Student: Which surface of the target does this binder cover? The target is a TnsA endonuclease C-terminal domain-containing protein from Bacillales, and the binder is a nanobody, with both chains numbered sequentially.
Target sequence: MTELEIPKTLTRNISYIHDYYDIQQYDAFQNINSQTIEDLALELLKRVIDKDRSIREITSLFDKEVHLPFGSGMTLFYHLLAQNIIQIDMLKPLNVEETMVIQTL
Starting binder sequence: QVQLVESGGGLVQAGGSLRLSCAASGSTSPFYRMGWYRQAPGKQRELVAAILLSGNIRYADSVKGRFTLSRDNAKNTVYLQMNSLKPEDTAVYYCNVQTRDEYWGQGTQVTVSS

Predicted starting complex, target first:
Amino acid sequence: MTELEIPKTLTRNISYIHDYYDIQQYDAFQNINSQTIEDLALELLKRVIDKDRSIREITSLFDKEVHLPFGSGMTLFYHLLAQNIIQIDMLKPLNVEETMVIQTL
Amino acid sequence: QVQLVESGGGLVQAGGSLRLSCAASGSTSPFYRMGWYRQAPGKQRELVAAILLSGNIRYADSVKGRFTLSRDNAKNTVYLQMNSLKPEDTAVYYCNVQTRDEYWGQGTQVTVSS
């Protein structure tokens, strides 16, 4: 990634993740209160620190375990990023198909 | 359709105890949160206690140490054990459950006399 491409990647990642700050705009969560959403997000957090699986795998298994529509766990993952509860290298493209280096505060 | 059956309210003297029960049925989804809110005349409805899918329990500061929430997962039932009751605990107590949607009970009156 060149010096000229780093600002574009960072800006794209920030803009993409920002859409997940208001998670109740998404159909799966519009009728779930914020306290319950935060509890579900923390349950997902426990699983994303497992470095043996990709984020795609973790969130797909999570959706089945908690009986949420497909994609709900991925939405919660980006919500955790938007809230700065978890952090990733924002200078690189997001790659949920492989294991990620994830830091918690 | 989720159905909630509340029981256990009534009149009790200060220092006494009551146990509230709420049985939930009719959901194909897990109950992500189950608990109790209360509303005194002229006041806003407030959380009393809730148990979350994680097993974490949250209490209002005013009831910590006096009230205990528990859940029987086999029966989808939550119990609120209310000890050391005070006149300030007088309110209508509402069972509240969260699946993908939120549901409220009809409410049960708890009255604590001096």

Tutor: It covers a patch of helices edged by loops. The helices offer the target's Gln35, Thr36, Leu40 and Val66 beside acidic Glu38, Asp39, Glu43 and Glu65, with basic Lys46 and Arg47 nearby. The loops add Asn31, Ile32 and Asn33 on one side and His67, Leu68 and Pro69 on the other. So the surface mixes polar groups, negative charge and small greasy spots. Every pose and every binding outcome here is computed from modelled structures, and none has been tested at the bench.

Student: How does the starting binder sit on it?

Tutor: In the model, CDR1 uses Pro30 and Tyr32 against the target's Val66 and His67. CDR2 lies by Asp39 and Glu43. In CDR3, Gln98 reaches Asn31, Ile32, Asn33 and Thr36, while Asp101 hydrogen-bonds to Asn31.

Student: Take S54H in CDR2. Ser54 hydrogen-bonds to the target's Asp39 and packs against Glu43. Does the edit make a weaker binder?

Tutor: Yes, a far weaker one is predicted. The model settles on no reliable pose, so His54 has no contacts to read. A likely reason is size: the bulkier ring may not fit where a small serine sat. The starting design remains the baseline.

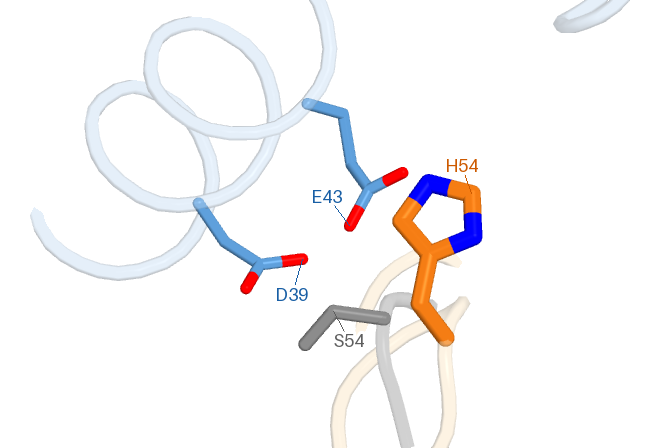
Binder edit S54H, old side chain gray and new one orange, laid onto the earlier pose beside the target's Asp39 and Glu43 in blue. Each close-up shows one of several predicted models, with close polar atoms joined by dashes; the text goes by what most predictions agree on, which may be fewer bonds.

Student: Next is D101T in CDR3, where Asp101 hydrogen-bonds to the target's Asn31. Is this variant better, worse or the same?

Tutor: Much worse, by prediction, and the baseline stands. No dependable placement emerges for Thr101. Threonine is shorter than aspartate and uncharged, so it may fail to replace the link to Asn31.

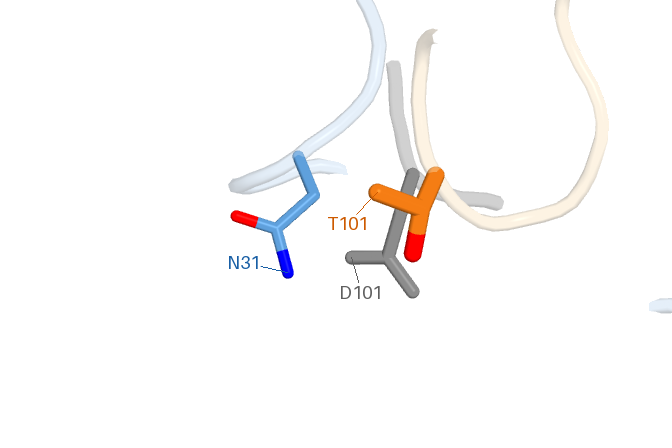
Binder edit D101T near the target's Asn31.

Student: What about D101N, which keeps nearly the same size at that spot but drops the charge? Does the binder become less sticky?

Tutor: Yes, it is predicted to be less sticky, though the drop is plain rather than large. The baseline is unchanged. The pose is again uncertain, so whether Asn101 still meets Asn31 can't be read. Losing the negative charge is one possible cause.

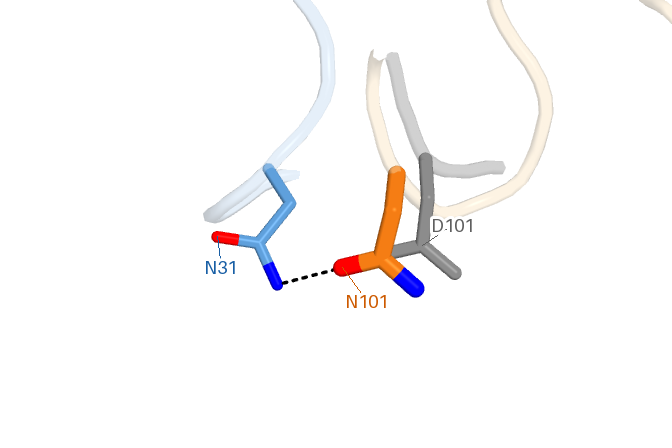
Binder edit D101N near the target's Asn31.

Student: And D101S, at the same contact with Asn31? How does it stack up against the baseline?

Tutor: Far behind it, in the predictions, so Asp101 stays. Ser101 gets no trustworthy pose. Like threonine, serine is polar but short and uncharged, which may leave Asn31 poorly served.

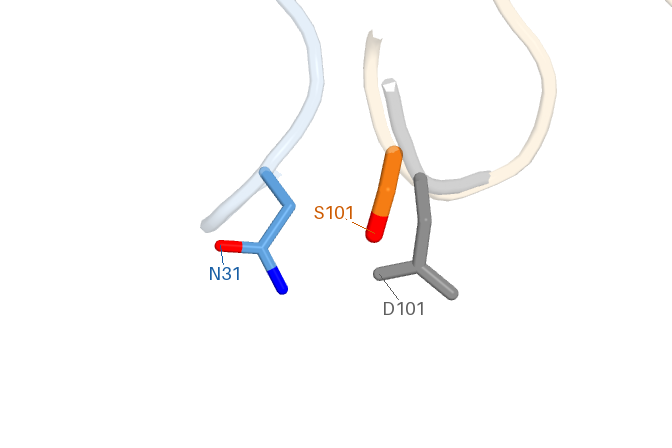
Binder edit D101S near the target's Asn31.

Student: Now Q98L, also in CDR3. Gln98 hydrogen-bonds to the side chain of the target's Asn33 and to the backbone of Asn31 and Asn33, and it packs on Ile32 and Thr36. Does binding drop?

Tutor: Yes, predicted binding drops sharply, and the baseline holds. No firm pose is found for Leu98. Leucine is greasy and can't form side-chain hydrogen bonds, so losing those links is the probable cost.

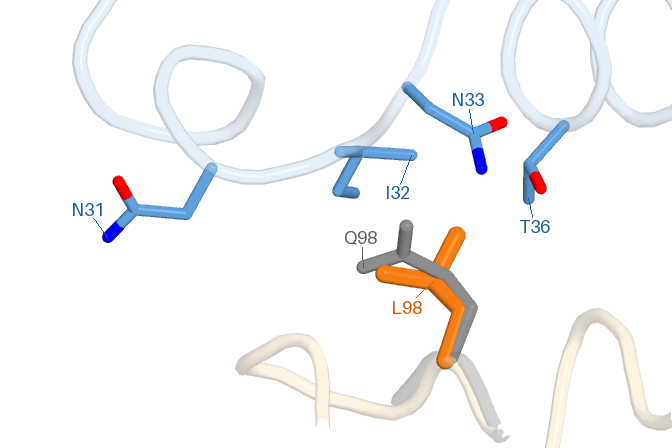
Binder edit Q98L, laid onto the earlier pose, with the target's Asn31, Ile32, Asn33 and Thr36.

Student: Back in CDR2, L53S swaps a greasy residue for a small polar one. Leu53 touches the target only through a backbone hydrogen bond to Asp39. Is the variant a weaker binder?

Tutor: Not weaker; it is predicted to be stronger, and L53S is carried forward. The Ser53 side chain now hydrogen-bonds to the backbone of the target's Val66 and packs on that residue. Elsewhere, the binder's Arg33 gains a salt bridge with Asp39 and Ser54 a hydrogen bond to Glu43, while Tyr32 gives up Val66 for Ile32. The likely reason is that a small polar side chain suits this spot better than leucine, which made no side-chain contact.

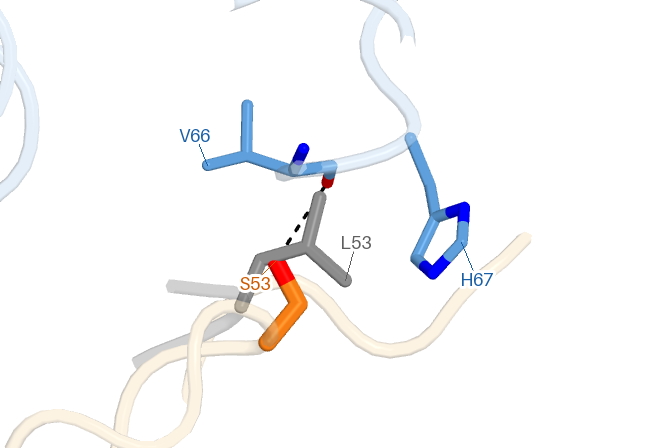
Binder edit L53S, with the old binder laid onto the new pose, beside the target's Val66 and His67.

Student: On that new baseline, try N56T, also in CDR2. Asn56 hydrogen-bonds to the target's Glu43 and packs on it. Better, worse or the same?

Tutor: Better, as modelled, so N56T joins L53S in the baseline. Thr56 keeps the hydrogen bond to Glu43 but not the packing. The contacts don't explain the gain; they show only that threonine preserves the polar link.

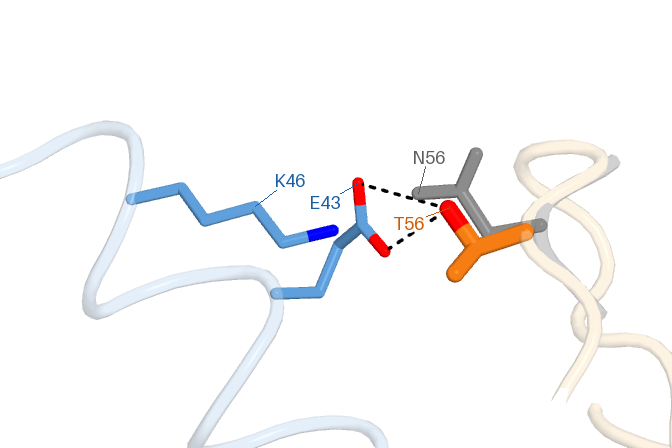
Binder edit N56T near the target's Glu43 and Lys46.

Student: Here is a pair: R33W in CDR1 with D101N in CDR3. Arg33 packs on the target's Gln35 and Thr36 and forms a salt bridge with Asp39; Asp101 still bonds to Asn31. Does the binder get less sticky?

Tutor: Yes, much less sticky by prediction, and neither edit is kept. Neither new residue has a reliable pose. Tryptophan has no positive charge to pair with Asp39, a plausible cause, but the pair doesn't separate the two effects.

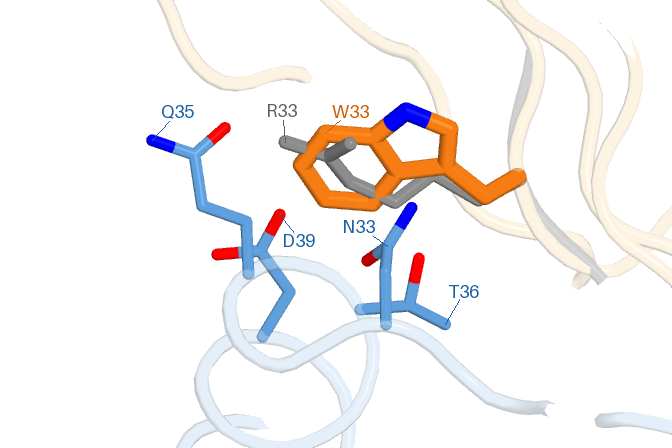
Binder edit R33W, laid onto the earlier pose, with the target's Asn33, Gln35, Thr36 and Asp39.

Student: How does L52A stack up? Leu52, in CDR2, packs on the target's Asp39 and Leu40.

Tutor: Far behind the baseline, according to the model, so Leu52 stays. Ala52 comes without a settled pose. Alanine is much smaller, and the lost greasy bulk probably leaves this part of the surface poorly filled.

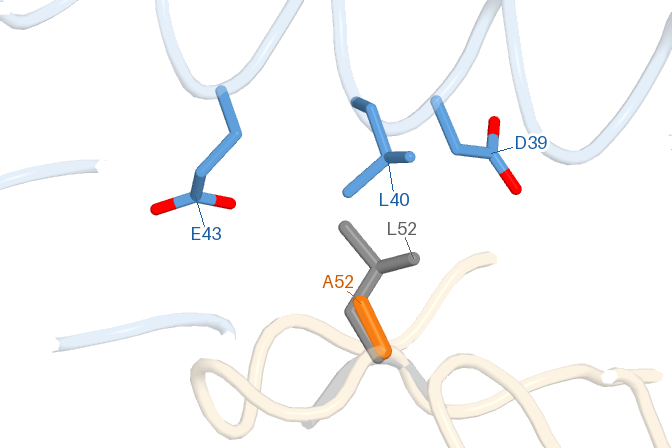
Binder edit L52A, laid onto the earlier pose, with the target's Asp39, Leu40 and Glu43.

Student: Suppose position 52 keeps its bulk but changes shape: L52I, together with F31I in CDR1. Phe31 makes no steady contact with the target. Does binding drop?

Tutor: No, predicted binding climbs, and both edits enter the baseline. Ile52 packs on Asp39 and Glu43 rather than Asp39 and Leu40, while Ile31 still has no steady contact. The branched side chain may suit position 52, but the gain belongs to the pair.

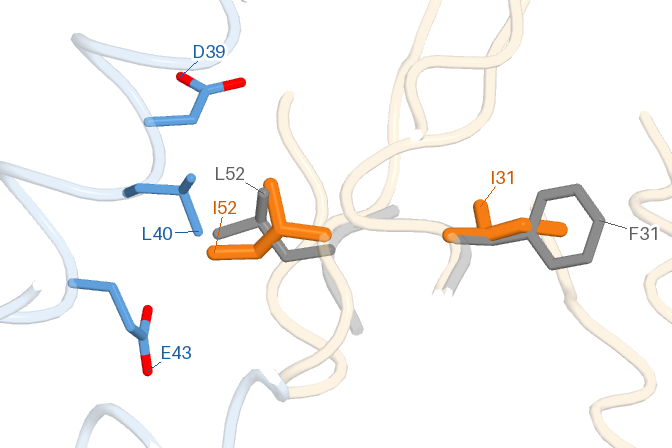
Binder edits L52I and F31I, with the target's Asp39, Leu40 and Glu43.

Student: With that baseline, what of S54L? Ser54 now hydrogen-bonds to the target's Glu43 and packs on it. Does a greasy side chain make a weaker binder?

Tutor: Yes, a weaker one is expected, and Ser54 stays. Leu54 actually packs more widely, on Glu43, Phe62, Glu65 and Val66. But it can't hydrogen-bond to Glu43, and neighbouring Ser53 loses its contacts with Val66. Those polar losses probably outweigh the added greasy contact.

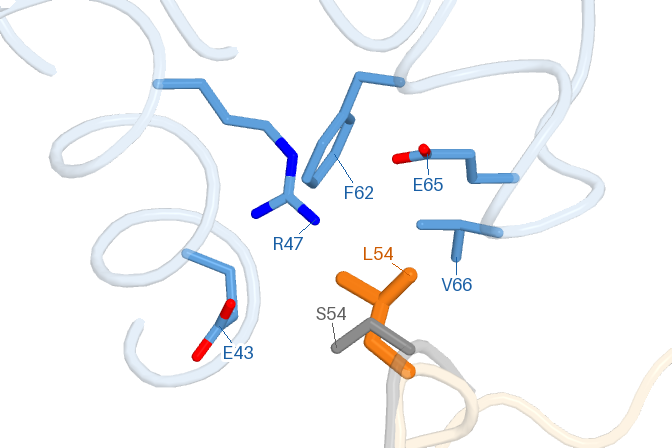
Binder edit S54L near the target's Glu43, Arg47, Phe62, Glu65 and Val66.

Student: In CDR1, P30Y replaces a compact proline that packs on the target's His67. Better, worse or the same?

Tutor: Worse, in the predictions, so Pro30 remains. Tyr30 packs on both Val66 and His67, and Tyr32 gains a hydrogen bond to the His67 backbone. Yet Ser53 again loses Val66. The larger ring may crowd that neighbouring contact.

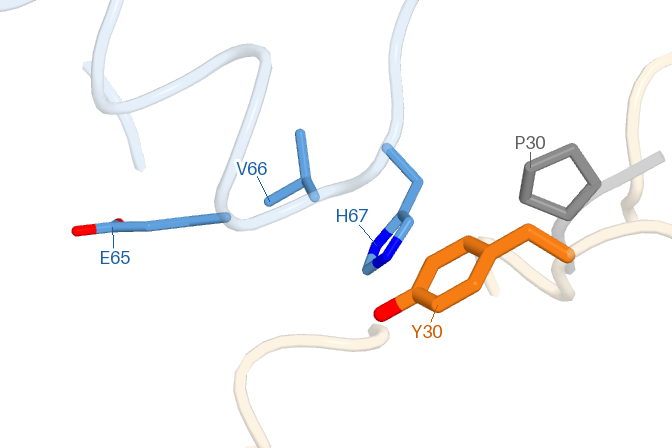
Binder edit P30Y near the target's Glu65, Val66 and His67.

Student: Another pair: I52L with D101N. Ile52 packs on the target's Asp39 and Glu43, and Asp101 bonds to Asn31. Is the variant less sticky?

Tutor: Yes, less sticky by prediction, and the baseline keeps Ile52 and Asp101. Leu52 touches Asp39, Leu40 and Glu43, and Asn101 holds its bond to Asn31, but Ser54 stops packing on Glu43. That loss may contribute, though this variant alone can't assign blame.

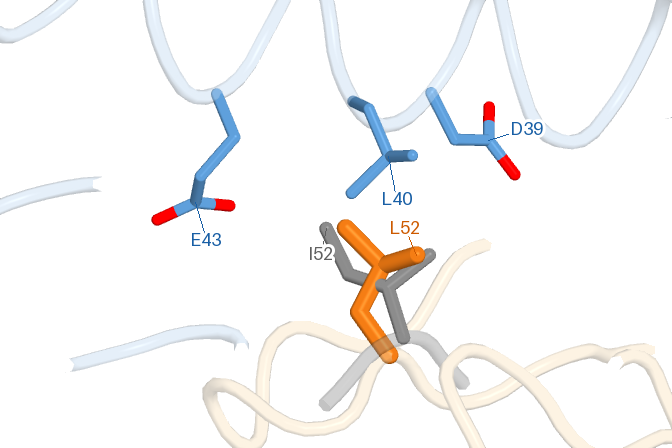
Binder edit I52L near the target's Asp39, Leu40 and Glu43.

Student: How does P30Q with R100S compare? Pro30 packs on the target's His67, while Arg100, in CDR3, only grazes Asn31 and Ile32.

Tutor: Behind the baseline, as predicted, so neither edit stays. Gln30 makes only slight contact with His67, and Ser100 grazes the same two residues as arginine did. Weaker packing by the polar glutamine is a possible reason, but the edits aren't separated.

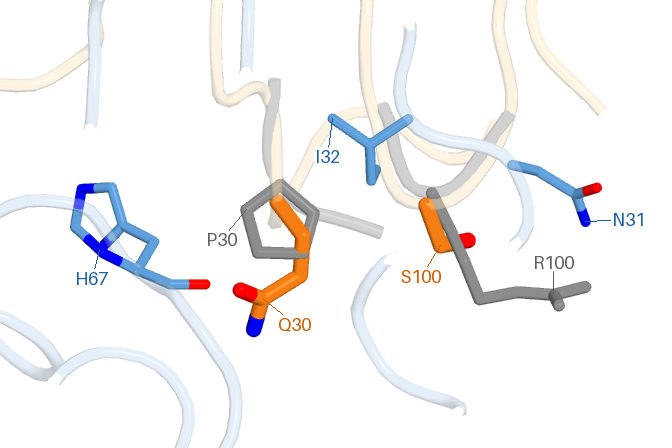
Binder edits P30Q and R100S near the target's Asn31, Ile32 and His67.

Student: Consider S29G with Q98E. Ser29 has no steady contact; Gln98 still has its hydrogen bonds to the target's Asn31 and Asn33 and its packing on Ile32 and Thr36. Does binding drop?

Tutor: Yes, a steep drop is predicted, and the baseline is untouched. Neither Gly29 nor Glu98 has a dependable pose. Glutamate is close to glutamine in size but negatively charged, which may spoil the polar fit, though S29G could contribute.

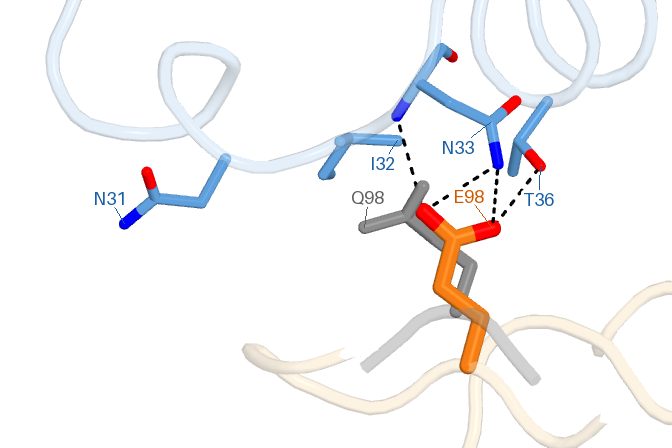
Binder edit Q98E near the target's Asn31, Ile32, Asn33 and Thr36.

Student: Then Q98H alone, at those same contacts. Is it a weaker binder?

Tutor: Yes, far weaker in the model, so Gln98 stays. His98 can't be placed with confidence. Histidine is polar, but its ring differs in shape from glutamine's flexible chain and may not recover the same hydrogen bonds.

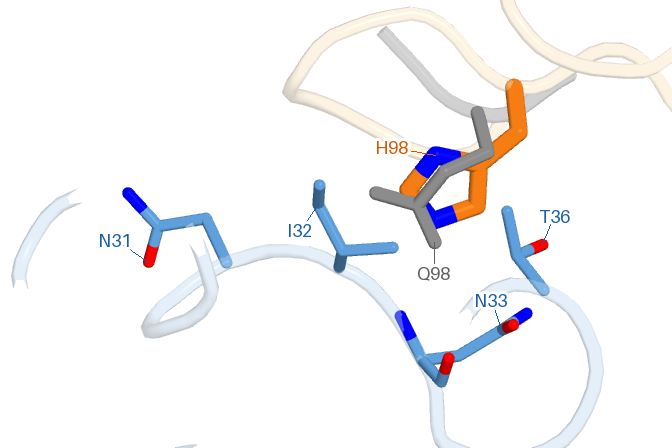
Binder edit Q98H near the target's Asn31, Ile32, Asn33 and Thr36.

Student: And D101N alone on the current baseline, where Asp101 bonds to the target's Asn31? Better, worse or the same?

Tutor: About the same, by prediction, so it isn't carried forward. Asn101 keeps the bond to Asn31, although the binder's Tyr37 loses its contacts with Gln35. The retained bond may explain why little changes. It also makes I52L the likelier source of the loss when those two edits came together.

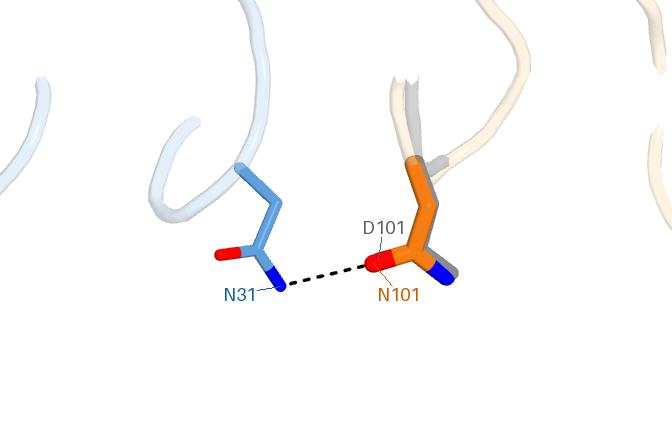
Binder edit D101N near the target's Asn31.

Student: Which design is best overall, then?

Tutor: The one carrying L53S, N56T, F31I and L52I, predicted to bind far better than the start.
Final binder sequence: QVQLVESGGGLVQAGGSLRLSCAASGSTSPIYRMGWYRQAPGKQRELVAAIISSGTIRYADSVKGRFTLSRDNAKNTVYLQMNSLKPEDTAVYYCNVQTRDEYWGQGTQVTVSS

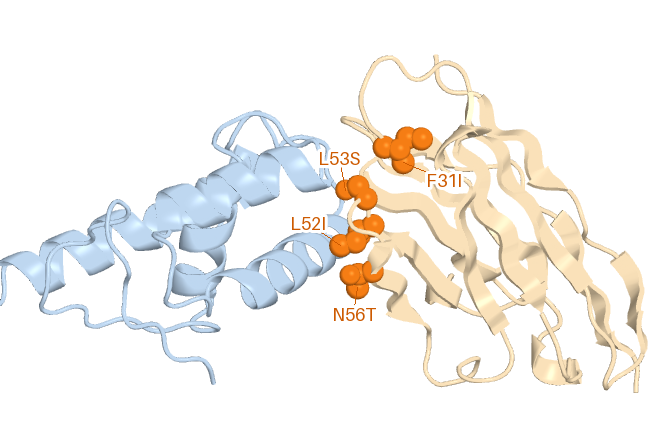
The whole final complex, target pale blue and binder pale orange, with the side chains that differ from the start as orange spheres.

Student: What does this target want from a binder?

Tutor: The predictions favor a polar CDR3 anchor, with glutamine at 98 serving Asn31 and Asn33; leucine, histidine and, alongside S29G, glutamate all fare far worse. At 101, aspartate is the safe choice. Asparagine costs binding in the starting design but is roughly level later, while short serine and threonine do badly.

In CDR2, position 52 needs greasy bulk: alanine is far worse, and isoleucine looks preferable to leucine, though its edits always came in pairs. Small polar residues suit 53 and 54, where serine meets Val66 and Glu43, and threonine at 56 keeps a bond to Glu43. Avoid histidine or leucine at 54.

In CDR1, compact proline at 30 is favored over tyrosine, and probably over glutamine. Arginine at 33 pairs with Asp39, so keeping its positive charge is sensible, though its replacement was tried only with D101N. The broader lesson is to match the polar and acidic groups first: extra greasy contact doesn't help if it costs neighbouring hydrogen bonds.